# Reading an antibody interface with TsaE

The starting design was an antibody Fv whose heavy and light chains sat side by side on the tRNA threonylcarbamoyladenosine biosynthesis protein TsaE from Calditerricola satsumensis. All structures and binding changes described here were computational predictions, not observations.

Target: MSTKESNARDEGAAWVVETNGAEETRRLAAALGRVAAPGDVIVLEGDLGAGKTTFVQGLAAGLGIPAPVNSPTFTLIKEYHGGRLPLFHIDVYRLGEGAEDLGFDEVFDAGGVAAIEWGHYAADYLPDEYLEIRLAKGEGDRRAVRVFPRGEAMRRRVEEWRAAWSS

Starting design: VH: QVHLQQSGAELMKPGASVKISCKATGYNFPRGKLEWVKQRPGHGLEWLGEIVALFDYIHYNEKFKGKATFTTDTSSNTAYMQLSSLTSEDSAVYYCSRIALRRKESYWGQGTSVTVSS VL: DIVMTQATPSIPVTPGESVSISCRSNKSLLLIPDYNLLYWFLQRPGQSPRLLIFRASKRASGVPDRFSGSGSGTAFTLRISRVEAADVGIYFCLQSFDPPKTFGAGTKLELK

A model of the two together, with the target as the first chain:
């Protein structure tokens, strides 16, 4: 369970959770996957090695998706089906200004869950409501997960996520 | 109509610091990626880095880490770049710029000339 | 850092001629098929740079169709048909494949 709820350096985050290793990060993300709704857009921020792809693996598990999830950096968008909702795993690191040419609006409207690594490059294309998750390395295998819901629907989603995590 | 308006020319002494402003209008400033570019005569163009205010995201060209510092004031839609410990190699025209491929356009400030006297 | 090379520093032209400007990178800029992270800019005398081409071959808004970009991977060409006096300036390529973004040294187009 998380050891931090907030402090001055985390001002603005609705929820702060610390995880101990990749498996706990996956379990935290799986709790989100169990409560995710059609059209949810999840933006993942953090340096290389901060756990963004690990988080998406957990999200996919929580959605019940059976296929292994791998980084889409060189394929850009990977679609996963077979779970409760489709998962669109997107890495915009190299696309920057050119992301609009790939039909991201169609992806967001497809009724699944979009998980975007390096989402600051896609900020112009994000819907009004989205969930921002900032991942940072701590000591050892620890990760700090800071959660920023944008919009009322996402604030309610975070409440559902916290409840699923605690159960 | 996107517009980037930069502060005026600066004449500086070695060792000083200078802060250049770039006021943005015509787009959602916190969501837009803004870049800084240096142009010295005979040395072409050098990318200094980029900022996206909404995400508190900054990426510096490693060559200019410690030399250039980017900040923003979202209440005034203004980006700033500070250059520290000025030398003659910092004498250049500095641009803020934005590439907006949704509109298939780029926007550049008019440039700010910094001259460091010896 | 990715090195961008524009081997020709200056090209003299007569209005009405066609010209090609080359740009090479020491690393492939191809992300996925037909998606090269390569830009072309023009800087006219006394002006800020202006985007001409993005993704190696796509014209920016307001750019006449006599400007065209081609190439893939490590070799790129900007072609200008029927050169006009307003086309005078310095043409730069820029890669955005790996940070730091890097420009070519420029190719100056000048009237004979």
């Amino acid at each position: 369970m998380s050891t931090k709820e907030s402090n001055a350096r985390d001002e603005g985050a609705a929820w702060v959770v610390e995880t101990n290793g990749a498996e706990e990060t996956r379990r935290l993300a799986a709790a989100l996957g169990r409560v995710a709704a059609p059209g949810d857009v999840i933006v993942l921020e953090g340096d290389l090695g901060a756990g963004k792809t690990t988080f998406v693996q957990g999200l996919a598990a929580g959605l019940g998706i059976p296929a292994p999830v791998n980084s889409p950096t060189f394929t850009l968008i990977k679609e996963y089906h077979g779970g409760r909702l489709p998962l669109f795993h997107i890495d915009v690191y190299r696309l920057g200004e050119g992301a609009e040419d790939l039909g991201f609006d169609e992806v967001f409207d497809a009724g699944g869950v979009a998980a975007i690594e390096w989402g600051h490059y896609a900020a112009d294309y994000l819907p009004d409501e989205y969930l921002e998750i900032r991942l940072a390395k701590g000591e050892g295998d620890r990760r700090a997960v800071r959660v920023f819901p944008r919009g009322e629907a996402m604030r309610r989603r975070v409440e559902e996520w916290r409840a699923a995590w605690s159960s | 109509q996107v517009h980037l308006q930069q502060s005026g020319a600066e004449l500086m002494k070695p060792g000083a610091s200078v802060k250049i402003s770039c006021k943005a209008t015509g787009y959602n400033f916190p969501r837009g990626k803004l870049e800084w570019v240096k142009q010295r005569p005979g040395h072409g163009l050098e990318w200094l880095g980029e900022i996206v205010a909404l995400f508190d995201y900054i990426h510096y060209n490693e060559k200019f880490k410690g030399k250039a510092t980017f900040t923003t004031d979202t209440s005034s839609n203004t980006a700033y770049m500070q250059l520290s410990s000025l030398t003659s190699e910092d004498s250049a025209v500095y641009y803020c710029s934005r590439i907006a491929l949704r509109r298939k356009e780029s926007y550049w400030g008019q440039g700010t000339s910094v001259t460091v006297s010896s | 850092d990715i090195v961008m090379t524009q081997a020709t520093p200056s090209i003299p032209v007569t209005p009405g001629e066609s010209v090609s400007i080359s740009c090479r990178s020491n690393k492939s800029l191809l992300l996925i098929p037909d998606y090269n992270l390569l830009y072309w800019f023009l800087q006219r005398p006394g002006q800020s740079p202006r985007l001409l081409i993005f993704r190696a071959s796509k014209r920016a808004s307001g750019v006449p169709d006599r400007f065209s970009g081609s190439g893939s991977g490590t070799a790129f060409t900007l072609r200008i048909s029927r050169v006009e006096a307003a086309d005078v300036g310095i043409y730069f390529c820029l890669q955005s494949f790996d940070p730091p973004k890097t420009f070519g040294a420029g190719t100056k187009l000048e009237l004979k």

Binder residues carry the prefix H: or L: and are numbered sequentially along each chain, while unprefixed residues belong to the target. The heavy chain covered the helix around Tyr121 and neighbouring strands, the light chain lay along the loop around Arg94, and both met at Glu97. Each variant was built on the best design so far, called the template.

## The Arg94 loop and the surface around Leu126

The first substitution was L:phenylalanine 97 to tryptophan. The phenylalanine packed against Arg94 and hydrogen-bonded to it through its own backbone. Compared with the template, the variant showed a predicted gain in affinity and took its place. Tryptophan made the same contacts, so the reason was unclear, though a broader ring may have covered the arginine better.

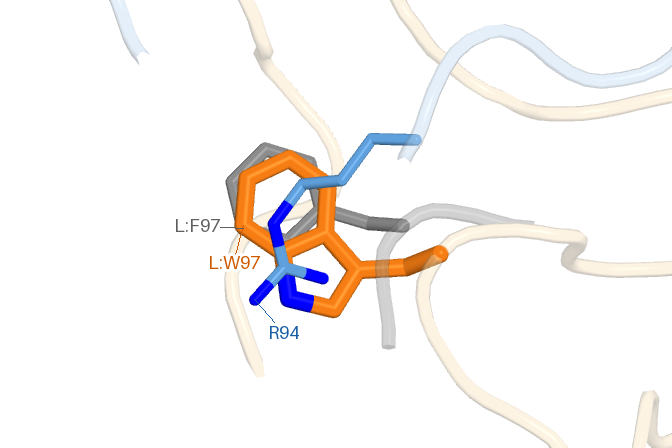
L:phenylalanine 97 to tryptophan beside Arg94, with the old side chain gray, the new one orange and target residues blue. Here and below, any dashes link polar atoms that lie close in one sampled model; the text counts only contacts that most of the models share.

Next, H:glycine 32 to glutamate was paired with H:phenylalanine 55 to threonine. The glycine grazed Asp124, while the phenylalanine lay across Val43, Glu45, His120, Leu126, Tyr130 and their neighbours. The pair seemed to diminish predicted affinity sharply, and no reliable pose emerged. Losing the ring or placing an acid near Asp124 could each have been responsible.

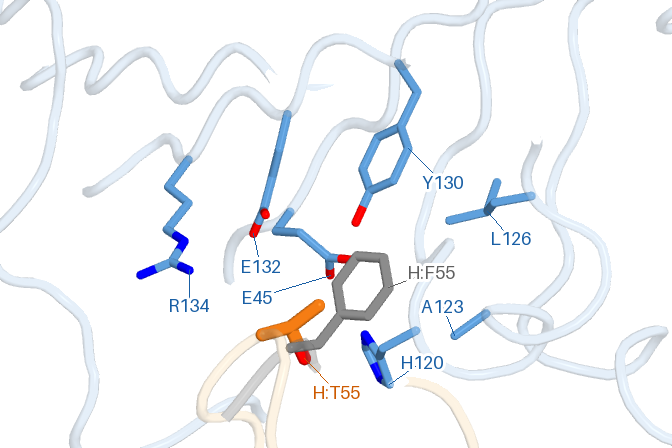
H:phenylalanine 55 to threonine near His120, Leu126 and Tyr130.

Another variant combined H:phenylalanine 55 to tyrosine, on that same patch, with L:proline 99 to arginine, where proline brushed Tyr93. Together they gave a severely compromised computed affinity. The tyrosine hydrogen-bonded to Tyr130 but lost Ala123 and Leu126, while the arginine reached Tyr93 and Tyr121. The added hydroxyl may have displaced the ring, although neither substitution was isolated.

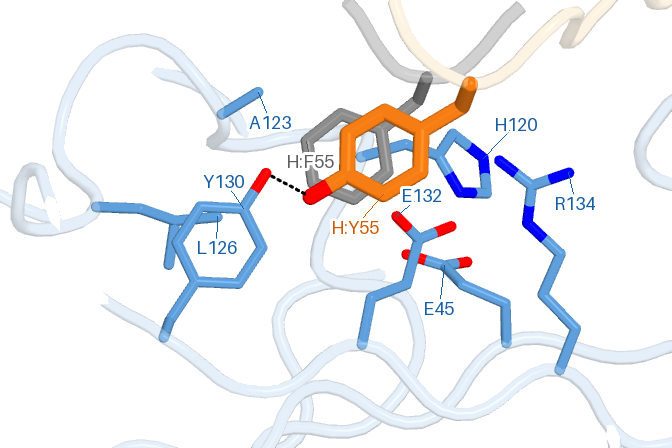
H:phenylalanine 55 to tyrosine near Ala123, Leu126 and Tyr130.

H:leucine 54 to histidine altered a residue in light contact with Tyr130 and Arg150. Engineered into the template, it loosened predicted binding. Histidine hydrogen-bonded to Tyr130, but H:Arg31 lost its packing on Leu126 and H:Lys33 its packing on Glu97. The new bond apparently did not pay for the disturbance.

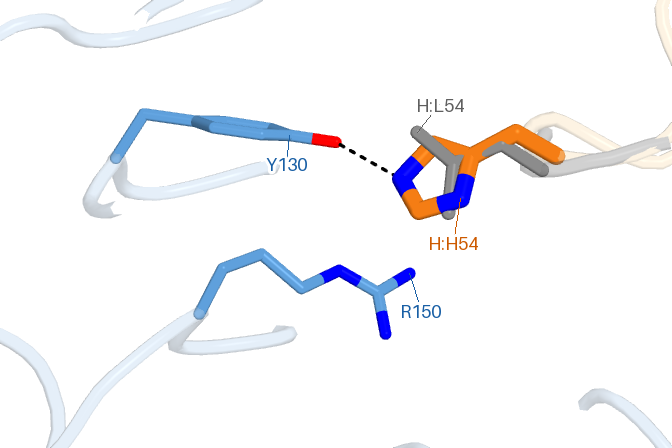
H:leucine 54 to histidine beside Tyr130 and Arg150.

H:arginine 31 to tyrosine then accompanied L:proline 99 to alanine. The arginine hydrogen-bonded to the backbone of Ala123, Leu126 and Pro127, whereas the proline only skimmed Tyr93. Against the template, this binder showed a large predicted loss of affinity. It had no dependable pose, and the arginine's richer contacts made its removal the likelier cause.

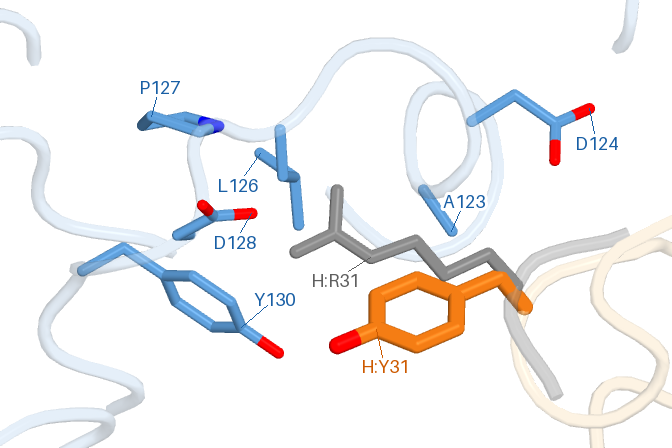
H:arginine 31 to tyrosine near Ala123, Leu126 and Pro127.

H:arginine 31 to tyrosine was also tried alone, at the site of those backbone bonds. It appeared to diminish modelled affinity greatly, again leaving the pose uncertain, so this substitution sufficed for a large loss. Arginine can donate hydrogen bonds to several carbonyls at once, which a tyrosine hydroxyl probably could not replace.

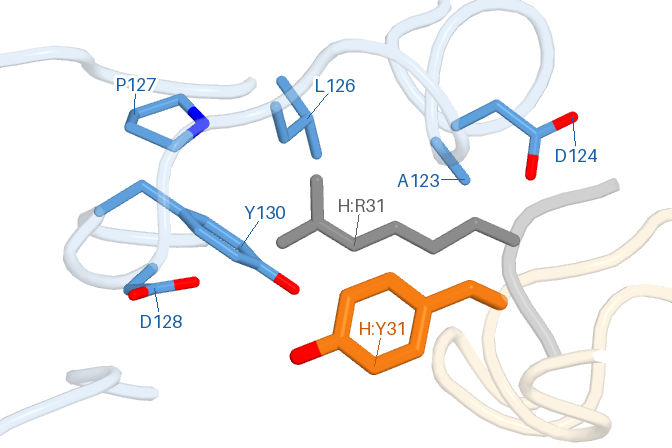
H:arginine 31 to tyrosine beside the stretch from Ala123 to Tyr130.

## Around Tyr121 and the adjoining loop

H:lysine 33 to isoleucine was combined with L:proline 99 to arginine. The lysine packed on Glu97 and Tyr121 and formed a salt bridge with Glu97, while the proline had little contact with Tyr93. Introduced together, they improved predicted affinity, and the variant became the template. Isoleucine retained the packing without the charge. Arginine packed against and hydrogen-bonded to both Tyr93 and Tyr121, apparently using space that proline could not reach. Credit could not be divided, but the result cast more suspicion on H:Tyr55 in the earlier pairing.

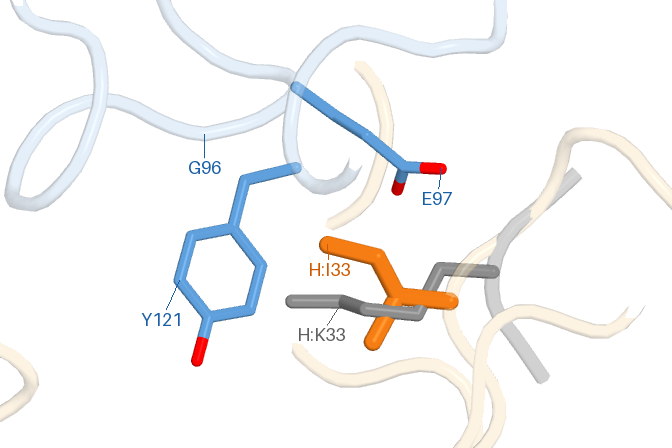
H:lysine 33 to isoleucine beside Gly96, Glu97 and Tyr121.

H:tyrosine 57 to histidine replaced a ring that rested on His120 and Tyr121 and hydrogen-bonded to the latter. It roughly preserved predicted binding, and the template stayed unchanged. Histidine packed against and hydrogen-bonded to both residues, suggesting that either polar ring could serve.

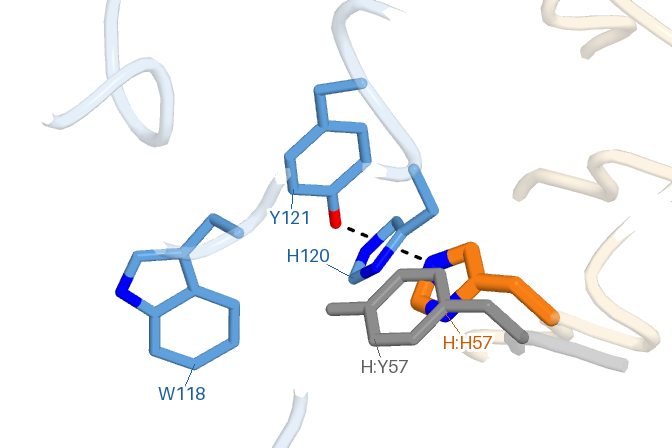
H:tyrosine 57 to histidine beside Trp118, His120 and Tyr121.

The next variant carried H:glycine 32 to phenylalanine, H:arginine 103 to serine and L:leucine 31 to glycine. The original residues respectively grazed Glu97, paired with Glu100, and packed on Leu76, Arg94 and Leu95. Relative to the template, computed affinity fell steeply. Phenylalanine reached Asp124, but serine made no lasting contact, glycine only brushed Arg94, and L:Tyr35 lost Leu95 and Asp101. The lost packing and salt bridge plausibly outweighed the gains.

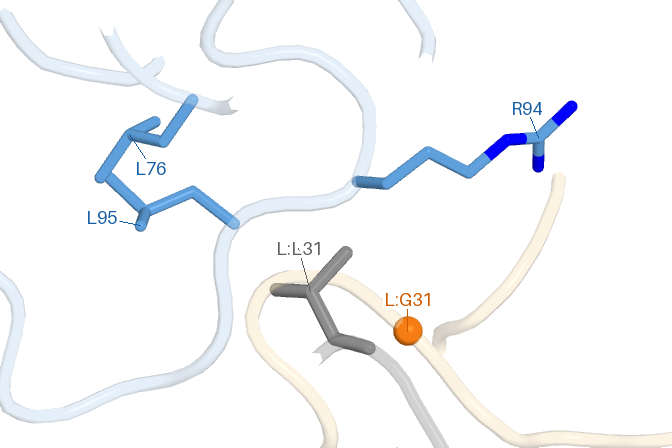
L:leucine 31 to glycine beside Leu76, Arg94 and Leu95.

H:phenylalanine 55 to alanine came with L:isoleucine 32 to lysine and L:serine 96 to aspartate. The ring covered its broad patch, the isoleucine touched Leu76 and Leu102, and the serine skirted Arg94. The combination seemed to diminish predicted affinity drastically. No pose could be trusted, but removing hydrophobic contacts from both chains was a plausible cause.

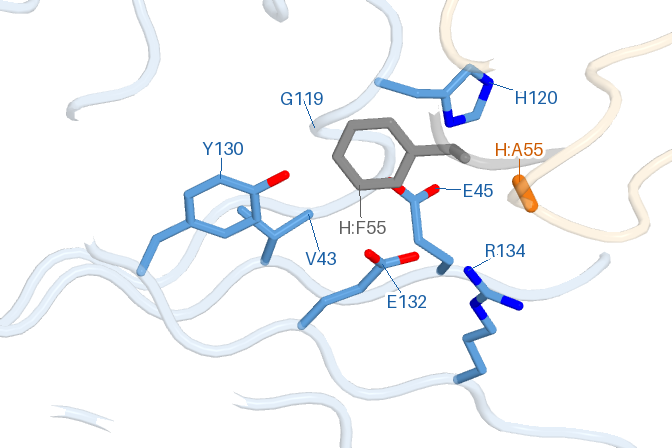
H:phenylalanine 55 to alanine near Val43, His120 and Tyr130.

H:glutamate 50 to phenylalanine was joined by L:leucine 37 to glutamate. The original glutamate hydrogen-bonded to Tyr121, and the leucine lay against Arg94. The resulting modelled affinity was badly compromised, and the pose was unresolved. Phenylalanine could not accept that hydrogen bond, and any attraction between the new acid and Arg94 apparently fell short.

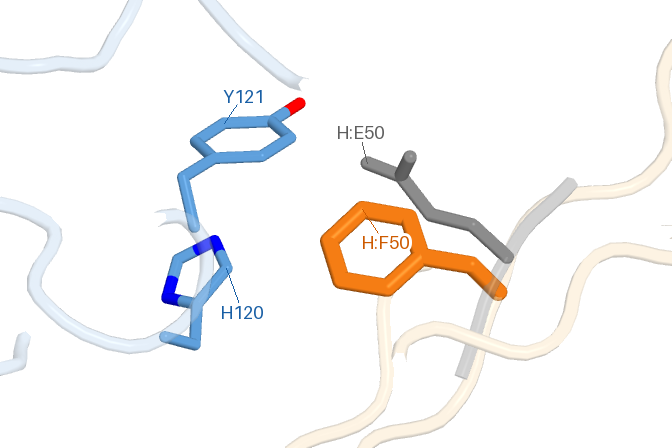
H:glutamate 50 to phenylalanine beside His120 and Tyr121.

Another variant brought together H:phenylalanine 55 to leucine, H:tyrosine 57 to glutamine and L:leucine 37 to alanine. The two rings flanked His120, while L:Leu37 packed on Arg94. Built into the template, these substitutions greatly loosened predicted binding and left no convincing pose. All three reduced side-chain size, so thinner packing was a reasonable inference.

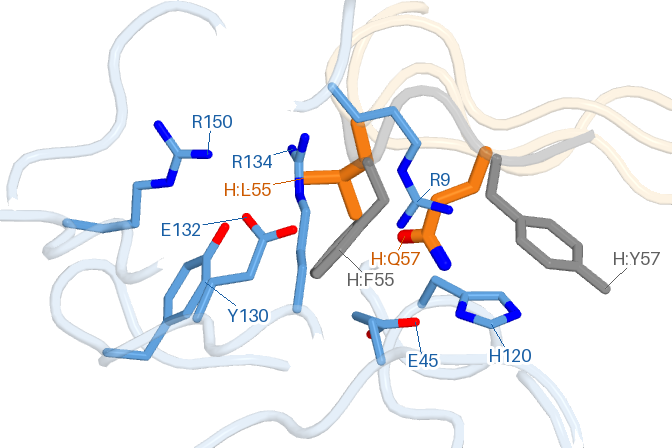
H:phenylalanine 55 to leucine and H:tyrosine 57 to glutamine near His120 and Tyr130, with the variant laid onto the earlier design's pose.

H:aspartate 56 to tyrosine and L:arginine 99 to tryptophan followed. The aspartate formed a salt bridge with Arg134, and the arginine hydrogen-bonded to Tyr121 and the Tyr93 backbone. Compared with the template, the variant showed a major predicted loss of affinity. Tyrosine packed on Arg9 instead, while tryptophan touched Tyr93 and Tyr121 without hydrogen bonds. Aromatic bulk seemingly could not replace the polar interactions.

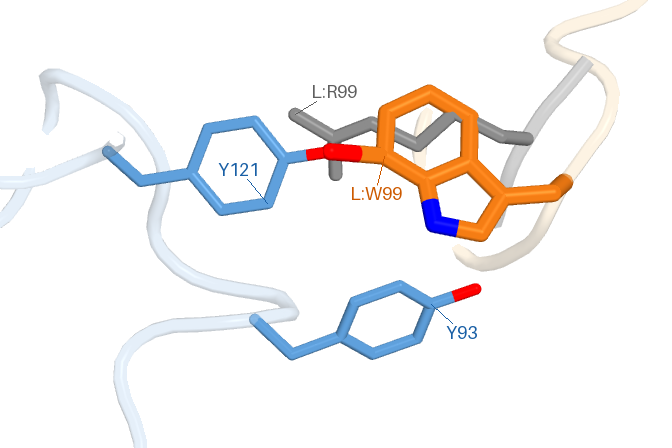
L:arginine 99 to tryptophan beside Tyr93 and Tyr121.

H:histidine 59 to tyrosine changed a residue with no persistent target contact. It seemed to leave predicted affinity essentially intact and was not retained. The tyrosine reached Lys4, near the target's amino terminus, where a peripheral contact probably added little.

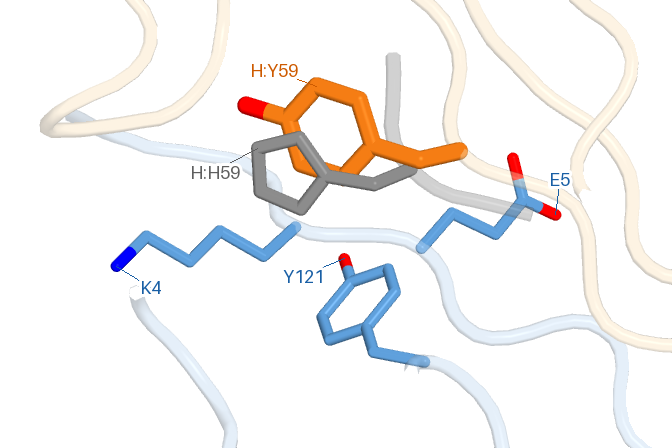
H:histidine 59 to tyrosine near Lys4, Glu5 and Tyr121.

## From His120 to the acidic surface

H:tyrosine 57 to histidine returned alongside H:alanine 100 to isoleucine and L:aspartate 34 to glycine. Of the old residues, only the tyrosine held steady contacts, with His120 and Tyr121. The trio gave an improved computed affinity and became the template. Histidine packed on both residues and hydrogen-bonded to His120, while the other two still made no steady contact. Elsewhere, L:Trp97 reached Phe74 and L:Asp98 regained a salt bridge with Arg94. Since histidine alone had been neutral, the others may have helped indirectly, by shaping loops or removing negative charge near an acidic surface.

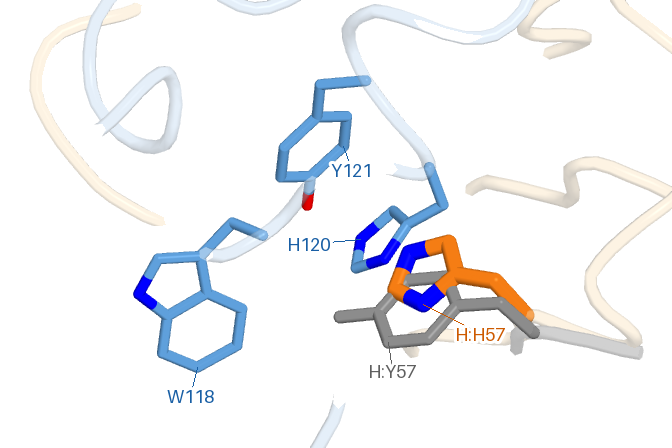
H:tyrosine 57 to histidine near Trp118, His120 and Tyr121.

H:isoleucine 33 to serine was paired with L:leucine 31 to glycine. The isoleucine packed on Gly96, Glu97 and Tyr121, and the leucine on Leu76, Arg94 and Leu95. Engineered into the template, the pair strongly loosened predicted binding. Serine lost steady contact and glycine only grazed Phe74 and Arg94, probably leaving gaps on either side of the target loop.

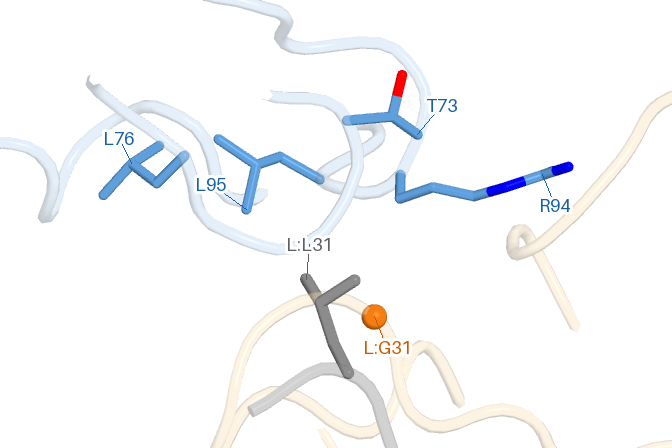
L:leucine 31 to glycine near Thr73, Leu76, Arg94 and Leu95.

H:arginine 98 to asparagine, H:arginine 102 to valine and L:tyrosine 39 to methionine were introduced together. Both arginines formed salt bridges with Asp124, and the tyrosine hydrogen-bonded to Glu97. Against the template, predicted affinity dropped heavily. The pose shifted, asparagine lost steady contact, and valine and methionine barely reached Asp124 and Glu97, respectively. These acids had apparently lost the partners that helped position the binder.

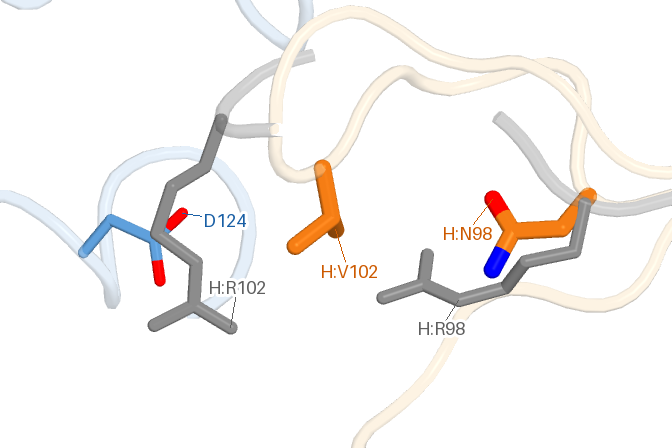
H:arginine 102 to valine and H:arginine 98 to asparagine near Asp124, with the old binder laid onto the new pose.

## The interface as a whole

The best design carried H:Ile33, H:His57, H:Ile100, L:Gly34, L:Trp97 and L:Arg99. It was predicted to bind far better than the start, with a confidently modelled interface.

Final design: VH: QVHLQQSGAELMKPGASVKISCKATGYNFPRGILEWVKQRPGHGLEWLGEIVALFDHIHYNEKFKGKATFTTDTSSNTAYMQLSSLTSEDSAVYYCSRIILRRKESYWGQGTSVTVSS VL: DIVMTQATPSIPVTPGESVSISCRSNKSLLLIPGYNLLYWFLQRPGQSPRLLIFRASKRASGVPDRFSGSGSGTAFTLRISRVEAADVGIYFCLQSWDRPKTFGAGTKLELK

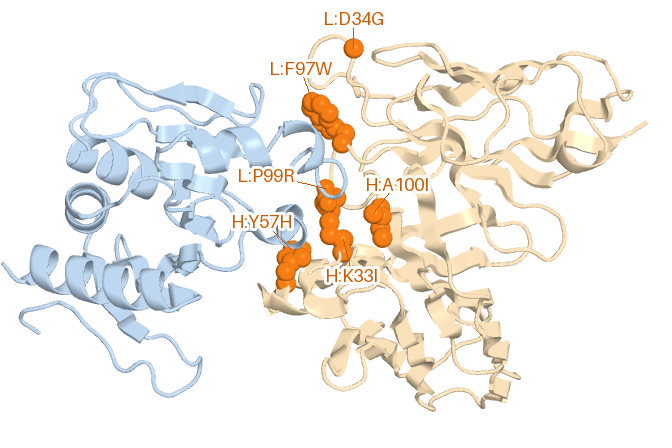
The whole final complex, with the target pale blue, the binder pale orange and side chains that differ from the start as orange spheres.

The predictions favored arginine at H:31 for the backbone around Ala123, phenylalanine at H:55 for the patch around Leu126, and a polar ring at H:57 beside His120. Around Tyr121, they favored glutamate at H:50, isoleucine at H:33 and arginine at L:99. The Arg94 loop suited tryptophan at L:97 and leucines at L:31 and L:37, while the acids were matched by H:Arg98 and H:Arg102 at Asp124 and L:Tyr39 at Glu97.

Many of these preferences rested on combined substitutions and remained tentative. Overall, the predictions argued against shrinking well-packed side chains, trading hydrogen-bonding groups for bulk, or adding a polar contact to Tyr130 at the expense of nearby packing.